The target is the putative toxin Doc from Sphingomonas.

Target sequence: MVAEPIWLSADDVREIHDDQIAVFGGLPGEKDFGLIESAVHAPVNLYLYQGESDVLRLGVHLCHALVRNHGFLDGNKRTAAVAMIEFVAINGYLLMVPDDDAEQPILGRWVEAITAGDLSEAQLYARLAGFMRAIAG

Starting nanobody, numbered sequentially along the chain: QVQLVESGGGLVQPGGSLRLSCAASRSLSGFTSTGWYRQAPGKERESVASHMRFRPPEYADSVKGRFTISRDNAKNTVYLQMNSLKPEDTAVYYCTTLSYISGETSWGQGTQVTVSS

A model of the two together, with the target as the first chain:
Amino acid sequence: MVAEPIWLSADDVREIHDDQIAVFGGLPGEKDFGLIESAVHAPVNLYLYQGESDVLRLGVHLCHALVRNHGFLDGNKRTAAVAMIEFVAINGYLLMVPDDDAEQPILGRWVEAITAGDLSEAQLYARLAGFMRAIAG
Amino acid sequence: QVQLVESGGGLVQPGGSLRLSCAASRSLSGFTSTGWYRQAPGKERESVASHMRFRPPEYADSVKGRFTISRDNAKNTVYLQMNSLKPEDTAVYYCTTLSYISGETSWGQGTQVTVSS
């Protein structure tokens, strides 16, 4: 039996977004906070109703729901990427995606690709799976 | 590389209080788990308190209710408030961090806490 994941709340995601705006700029605030609430429930529903228990698949689903719902005025992609990292971390894993010296980080480019429909959740999962590491102890 | 410097240790009577500080060389916000370990002479280093972002702090059973971990991200500082100190709390206390992005673990040099009459 797989233990239920620890979930991020909509307020947790708002805090992540505030950090991203403070560091990188853009318009603060939400277009619709209900869209953020809906996005954070997407992985919960995947777990409950489709039996998905893989932490990274749930994190990818959260990331995709956040960019798809586009609930913030700015910073939706950056917030989604960080939310995925934080989600796997509170569930016991580090997501150690390398920096490839490109002007835009590789994770950012992959989140743009999933936003554009050029990359599926399964493809993003496959790219990220090799970078997962269990937190020791 | 995060550099950690602890301060606030010293000699205190049983029942007293101390507040340990841990200054970090760069921002702790967003991606870092923080914690405190201690090591008494002749004993193994043990976890005292830890705090992962978006989770409640966790404490060793021996310090629950007496110790509180906190942090001030604006000052890049982690704190350990130690109340109702006992001789058994005598140890070198180490601050630790873990980066969620890099997996890097950092340790301070330690600060001595001595609880005795």

All structures and effects described here are computed predictions, and none has been confirmed by experiment.

## Candidate 1

What does M52->F + Y100->F + I101->M do to the starting nanobody?

The predicted effect is strongly negative. The original residues, in CDR2 and CDR3, cover a mostly hydrophobic target patch of I85, E86, A89, I90 and L94. The candidate cannot be placed reliably, so no single replacement can be blamed. The start remains the working design.

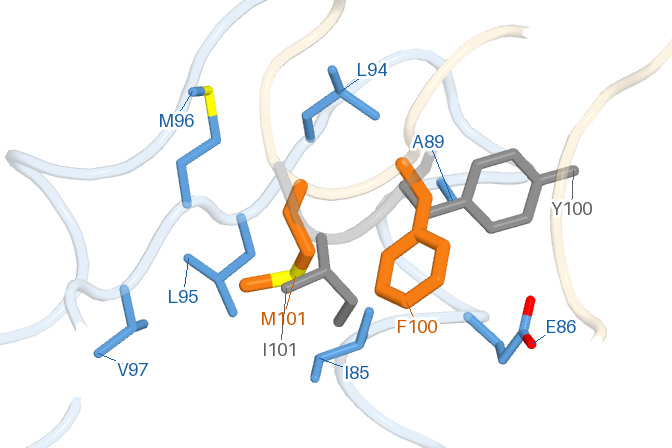
Y100->F + I101->M laid onto the earlier pose near target I85, A89 and L94, with old side chains gray, new ones orange and target residues blue. In every panel, a dashed line is a polar contact in that particular model; the text counts only contacts that most of the models share.

## Candidate 2

How does S27->R + F31->I + S102->T fare?

The predicted effect is positive, and this becomes the working design. In CDR1, R27 reaches target V23, where serine had no stable partner, while I31 gives up the phenylalanine's contact with target V82. Binder position 102 still only grazes target M96. Arginine's reach may help, but its contribution is not isolated.

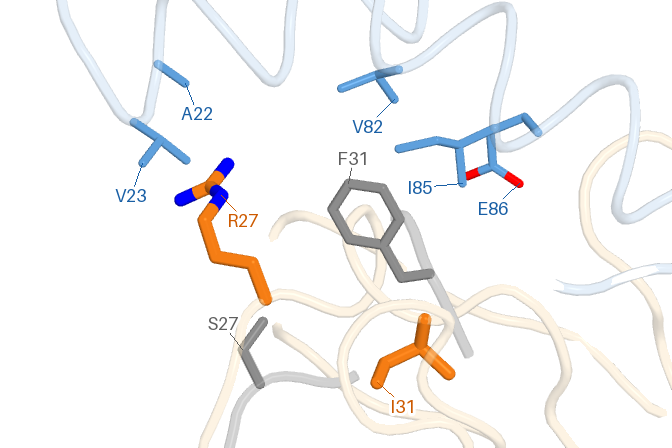
F31->I + S27->R with target A22, V23 and V82.

## Candidate 3

What follows from T34->V + Y100->L?

Both are carried forward, with a positive predicted effect. In CDR3, the tyrosine lay against target I85 and E86, whereas leucine rests on A89, a small nonpolar residue that may suit a compact aliphatic partner. Binder I31 also gains target E86. Position 34 in CDR1 has no lasting contact before or after.

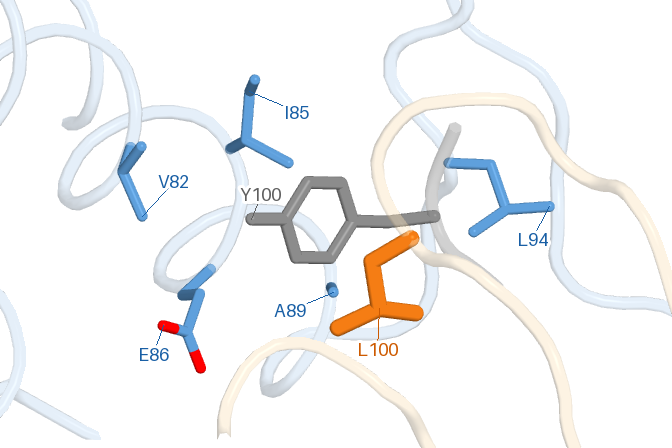
Y100->L with target I85, E86, A89 and L94.

## Candidate 4

How does G30->P + S99->D compare with the working design?

Its predicted effect is positive, and both replacements stay. In CDR1, G30 brushed target E86 and P30 brushes D19. In CDR3, position 99 makes no stable contact, though I101 gains packing against target I85. The replaced residues' contacts explain little; proline may help by stiffening its loop.

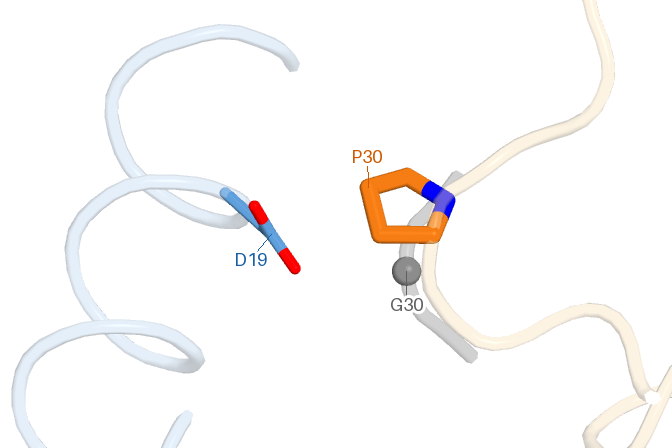
G30->P beside target D19.

## Candidate 5

What happens with P30->G + L100->Y?

Restoring these starting residues has a strongly negative predicted effect, so P30 and L100 remain. Tyrosine meets target A89 and L94, as leucine now does, and glycine skims target D19 and E86. Elsewhere, binder R55 loses its hydrogen bond to the backbone of target I90, which suggests a subtle change in how the loops sit.

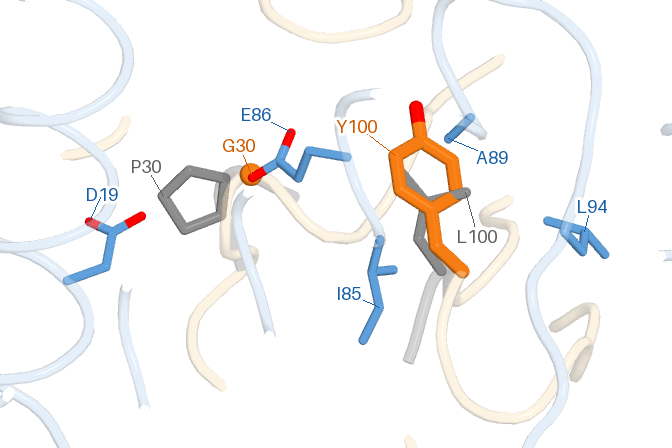
L100->Y + P30->G with target D19, A89 and L94.

## Candidate 6

What is the effect of F54->H + L100->K?

It is predicted to be strongly negative, and neither is kept. F54 in CDR2 lay among target L8, D12, E15, I16 and E86. The nanobody now adopts another pose, with H54 against target I6 and I90, while K100 retains target L94 but loses A89. Both replacements reduce hydrophobicity, and either could drive the shift.

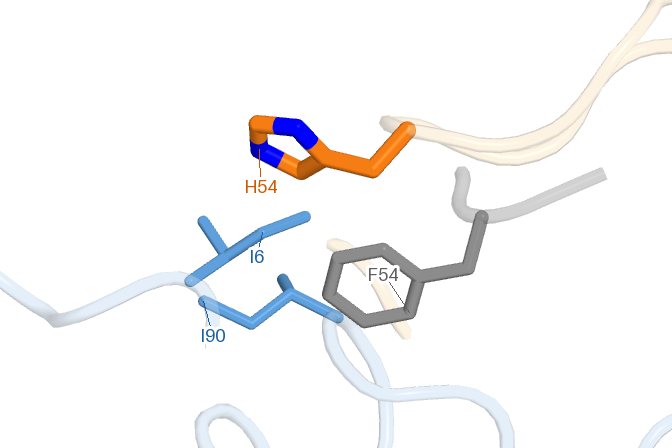
F54->H near target I6 and I90, with the old binder laid onto the new pose.

## Candidate 7

Does R53->Y + G103->M help or hurt?

The pair is dropped, its predicted effect strongly negative. R53 in CDR2 formed salt bridges with target E15, D19 and E86, while G103 in CDR3 hardly reached target M96. No dependable pose emerges. Tyrosine cannot supply a positive charge to that acidic cluster, which is a plausible cause.

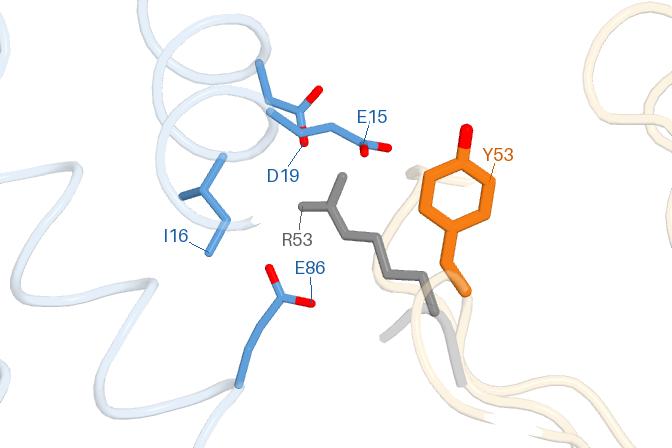
R53->Y laid onto the earlier pose beside target E15, D19 and E86.

## Candidate 8

Where does M52->V + R53->Y + I101->W lead?

It leads to a strongly negative predicted effect, and the working design stands. The candidate again removes the arginine's charge, shortens the side chain on target A89 and I90, and puts a bulky ring where isoleucine met target I85. With its placement uncertain, these possible costs cannot be separated.

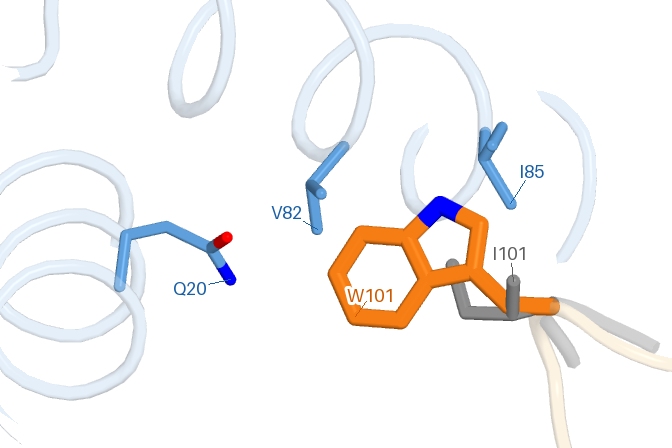
I101->W laid onto the earlier pose near target Q20, V82 and I85.

## Candidate 9

How does CDR2 respond to R53->N + F54->L?

The predicted effect is strongly negative, so both are discarded. Asparagine is short and neutral, unable to reproduce the salt bridges to target E15, D19 and E86. Leucine offers less surface than the ring that met target L8 and I16. These are inferences, since the new pose is unreliable.

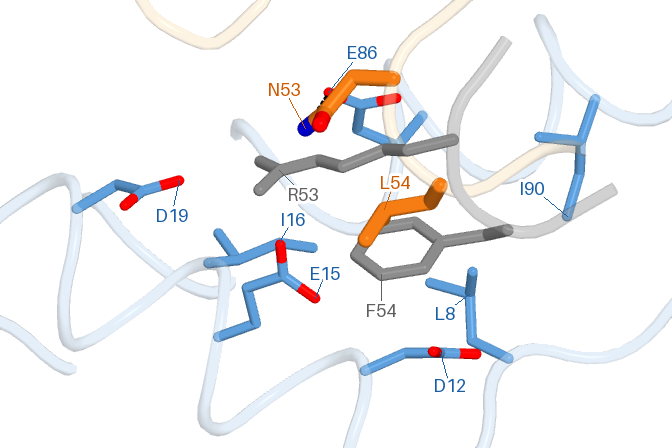
F54->L + R53->N with target D12, E15, I16, D19 and E86.

## Candidate 10

What comes of M52->Y + L98->Y?

A strongly negative predicted effect rules the pair out. Binder M52 lay on target A89 and I90, and L98 in CDR3 on target L94. Larger rings with polar tips may fit these nonpolar spots poorly, although there is no trustworthy pose to show it.

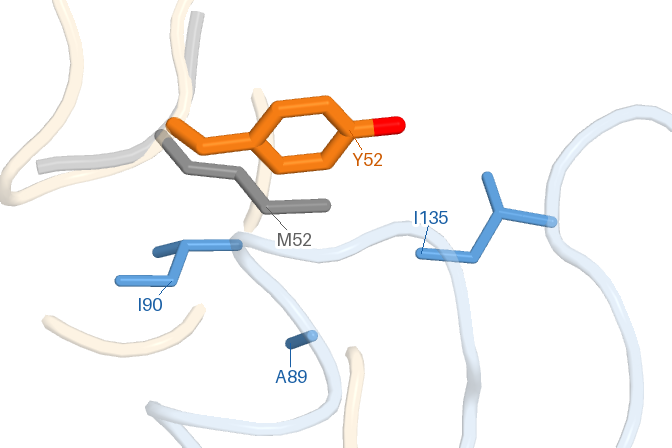
M52->Y with target A89, I90 and I135.

## Candidate 11

How does R53->L + G103->D turn out?

The predicted effect is strongly negative, leaving the working design unchanged. Leucine cannot form the arginine's salt bridges, and aspartate adds negative charge at a position near target M96. The candidate finds no convincing placement, consistent with a need for positive charge facing the target's acids.

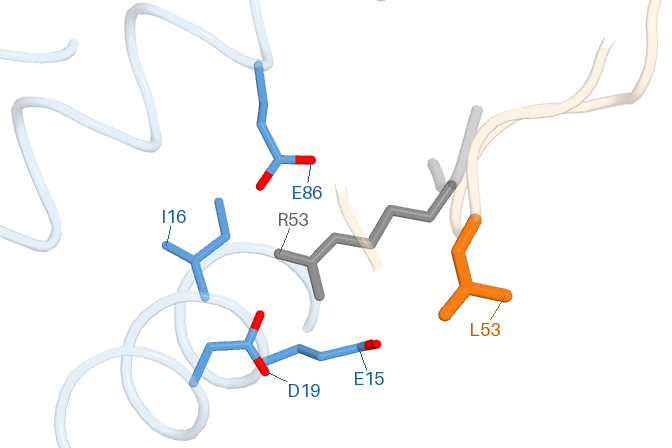
R53->L laid onto the earlier pose near target E15, D19 and E86.

## Candidate 12

What happens with F54->K + G103->T?

The predicted effect is positive, giving a new working design. K54 trades the ring's broad packing for a salt bridge with target D12 and contacts with I6 and I90, while T103 settles against target M96. Lysine may suit this mixed surface by pairing a hydrocarbon stem with a charged tip.

Target D19 also switches its salt bridge from binder R53 to R27 and meets P30, and binder I31 gains target I16. Neither replacement can take sole credit.

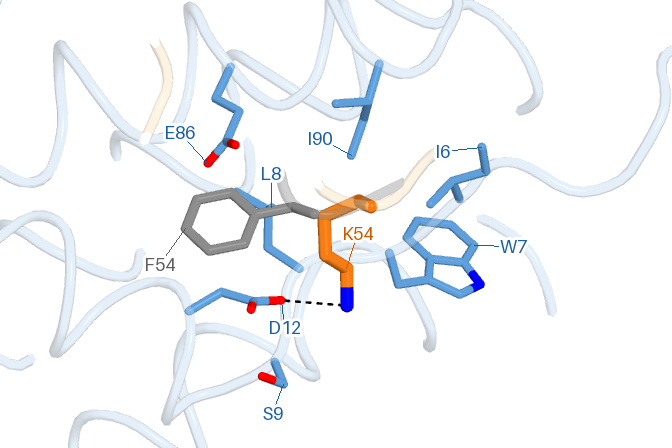
F54->K with target I6, D12 and I90.

## Candidate 13

How does I31->A + R55->H fare?

Its predicted effect is strongly negative, and it is set aside. Binder I31 rested on target I16 and E86, but alanine only grazes E86. In CDR2, H55 preserves the arginine's contacts with target I6 and I90. K54 gains a hydrogen bond to the backbone of target W7, yet M52 loses target A89, and R53 loses its bond to the target D12 backbone and its packing on E86. The shorter side chain at 31 may support these neighbours less well.

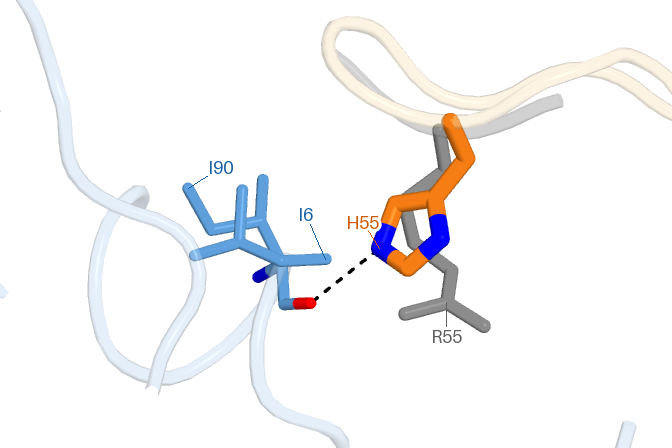
R55->H with target I6 and I90.

## Candidate 14

What does R53->S + R55->L + I101->Y do?

None is retained, as the predicted effect is strongly negative. S53 hydrogen-bonds to target E86, but the salt bridges to E15 and E86 are gone. L55 still touches target I90, losing the backbone hydrogen bond and I6. Y101 adds target L107 to V82 and I85, but this and other gains apparently fail to offset the losses.

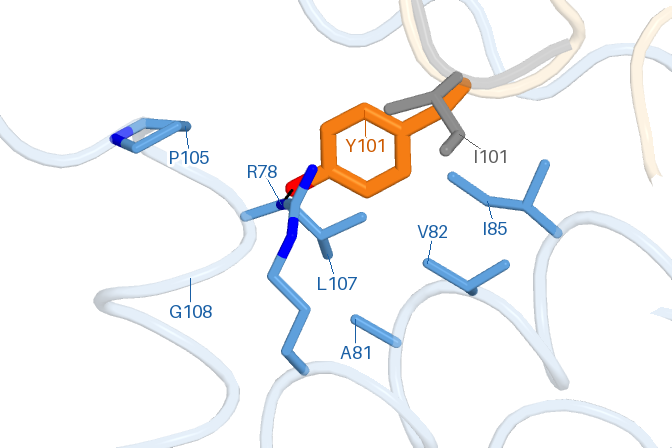
I101->Y with target V82, I85 and L107.

## Candidate 15

What is the outcome of R53->N + L100->E?

The predicted effect is strongly negative, and the working design holds. The charge facing target E15 and E86 disappears, and an acid replaces the leucine on nonpolar target A89. Both look chemically unfavourable, though the pose is too uncertain to assign new contacts.

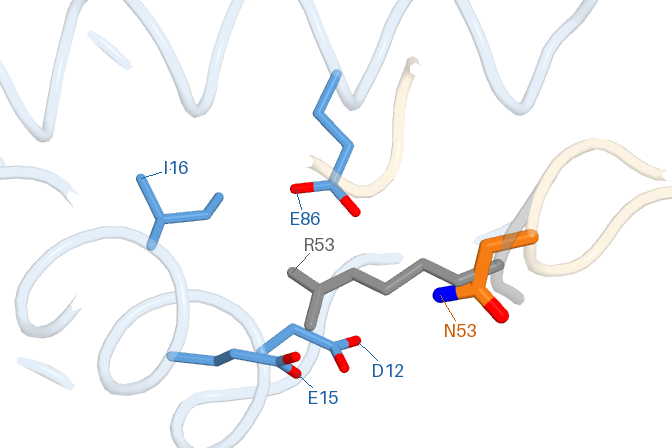
R53->N with target D12, E15, I16 and E86.

## Candidate 16

Does I31->F + L98->P help or hurt?

With a strongly negative predicted effect, the pair is dropped. Phenylalanine may crowd the place isoleucine held against target I16 and E86. Proline removes the leucine that met target L94 and may distort CDR3. No reliable pose is available to distinguish these explanations.

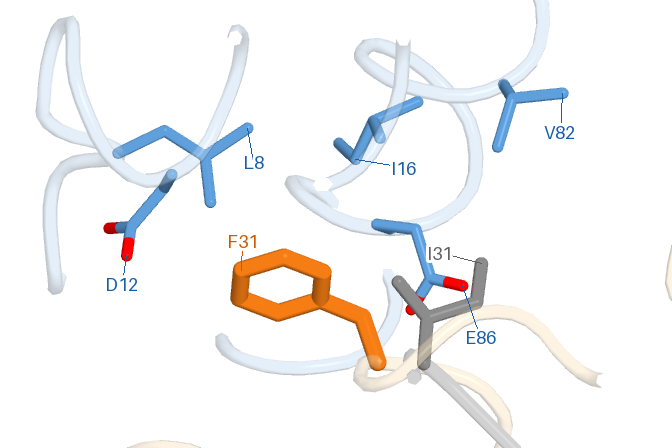
I31->F with target I16, V82 and E86.

## Candidate 17

How does R55->M + L98->M compare?

The predicted effect is negative, though less severe than the other setbacks, and neither is kept. M55 still lies on target I6 and I90, and M98 on target L94, while binder I31 gains target V82. Methionine cannot donate the arginine's hydrogen bond to the target I90 backbone, which may account for the decline.

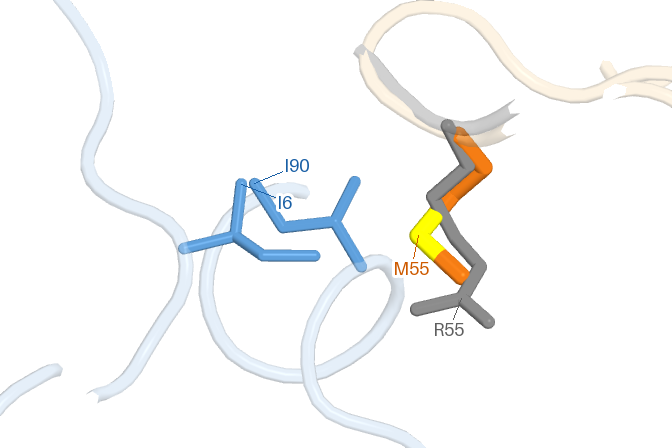
R55->M with target I6 and I90.

## What the target favors

The best design comes from candidate 12 and carries S27->R + G30->P + F31->I + T34->V + F54->K + S99->D + Y100->L + S102->T + G103->T. Relative to the start, the predicted effect is strongly positive.

Final sequence: QVQLVESGGGLVQPGGSLRLSCAASRRLSPITSVGWYRQAPGKERESVASHMRKRPPEYADSVKGRFTISRDNAKNTVYLQMNSLKPEDTAVYYCTTLDLITTETSWGQGTQVTVSS

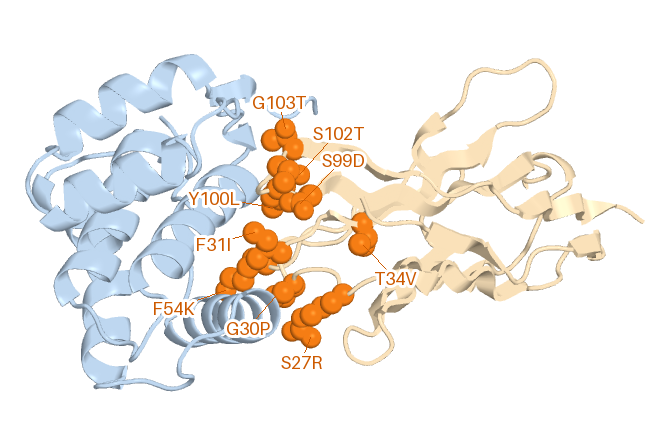
The final complex, with the target pale blue, the binder pale orange and side chains that differ from the start as orange spheres.

The predictions favor positive side chains facing the target's acids: binder R53 at E15 and E86, K54 at D12, and R27 at D19. Every candidate that replaces R53 fares far worse, although each carries other replacements too. At binder position 55, they favor arginine, which both packs against target I90 and hydrogen-bonds to its backbone.

Around these charges, they favor medium-sized nonpolar side chains: binder I31 on target I16, M52 on A89 and I90, L98 on L94, L100 on A89, and I101 on V82 and I85. Binder P30 and T103 add contacts with target D19 and M96.

The predictions argue against removing the charge at binder position 53, placing aromatic rings at 52, 98 or 101, or putting a charge at 100. Because replacements were always combined, these preferences for individual positions remain inferences.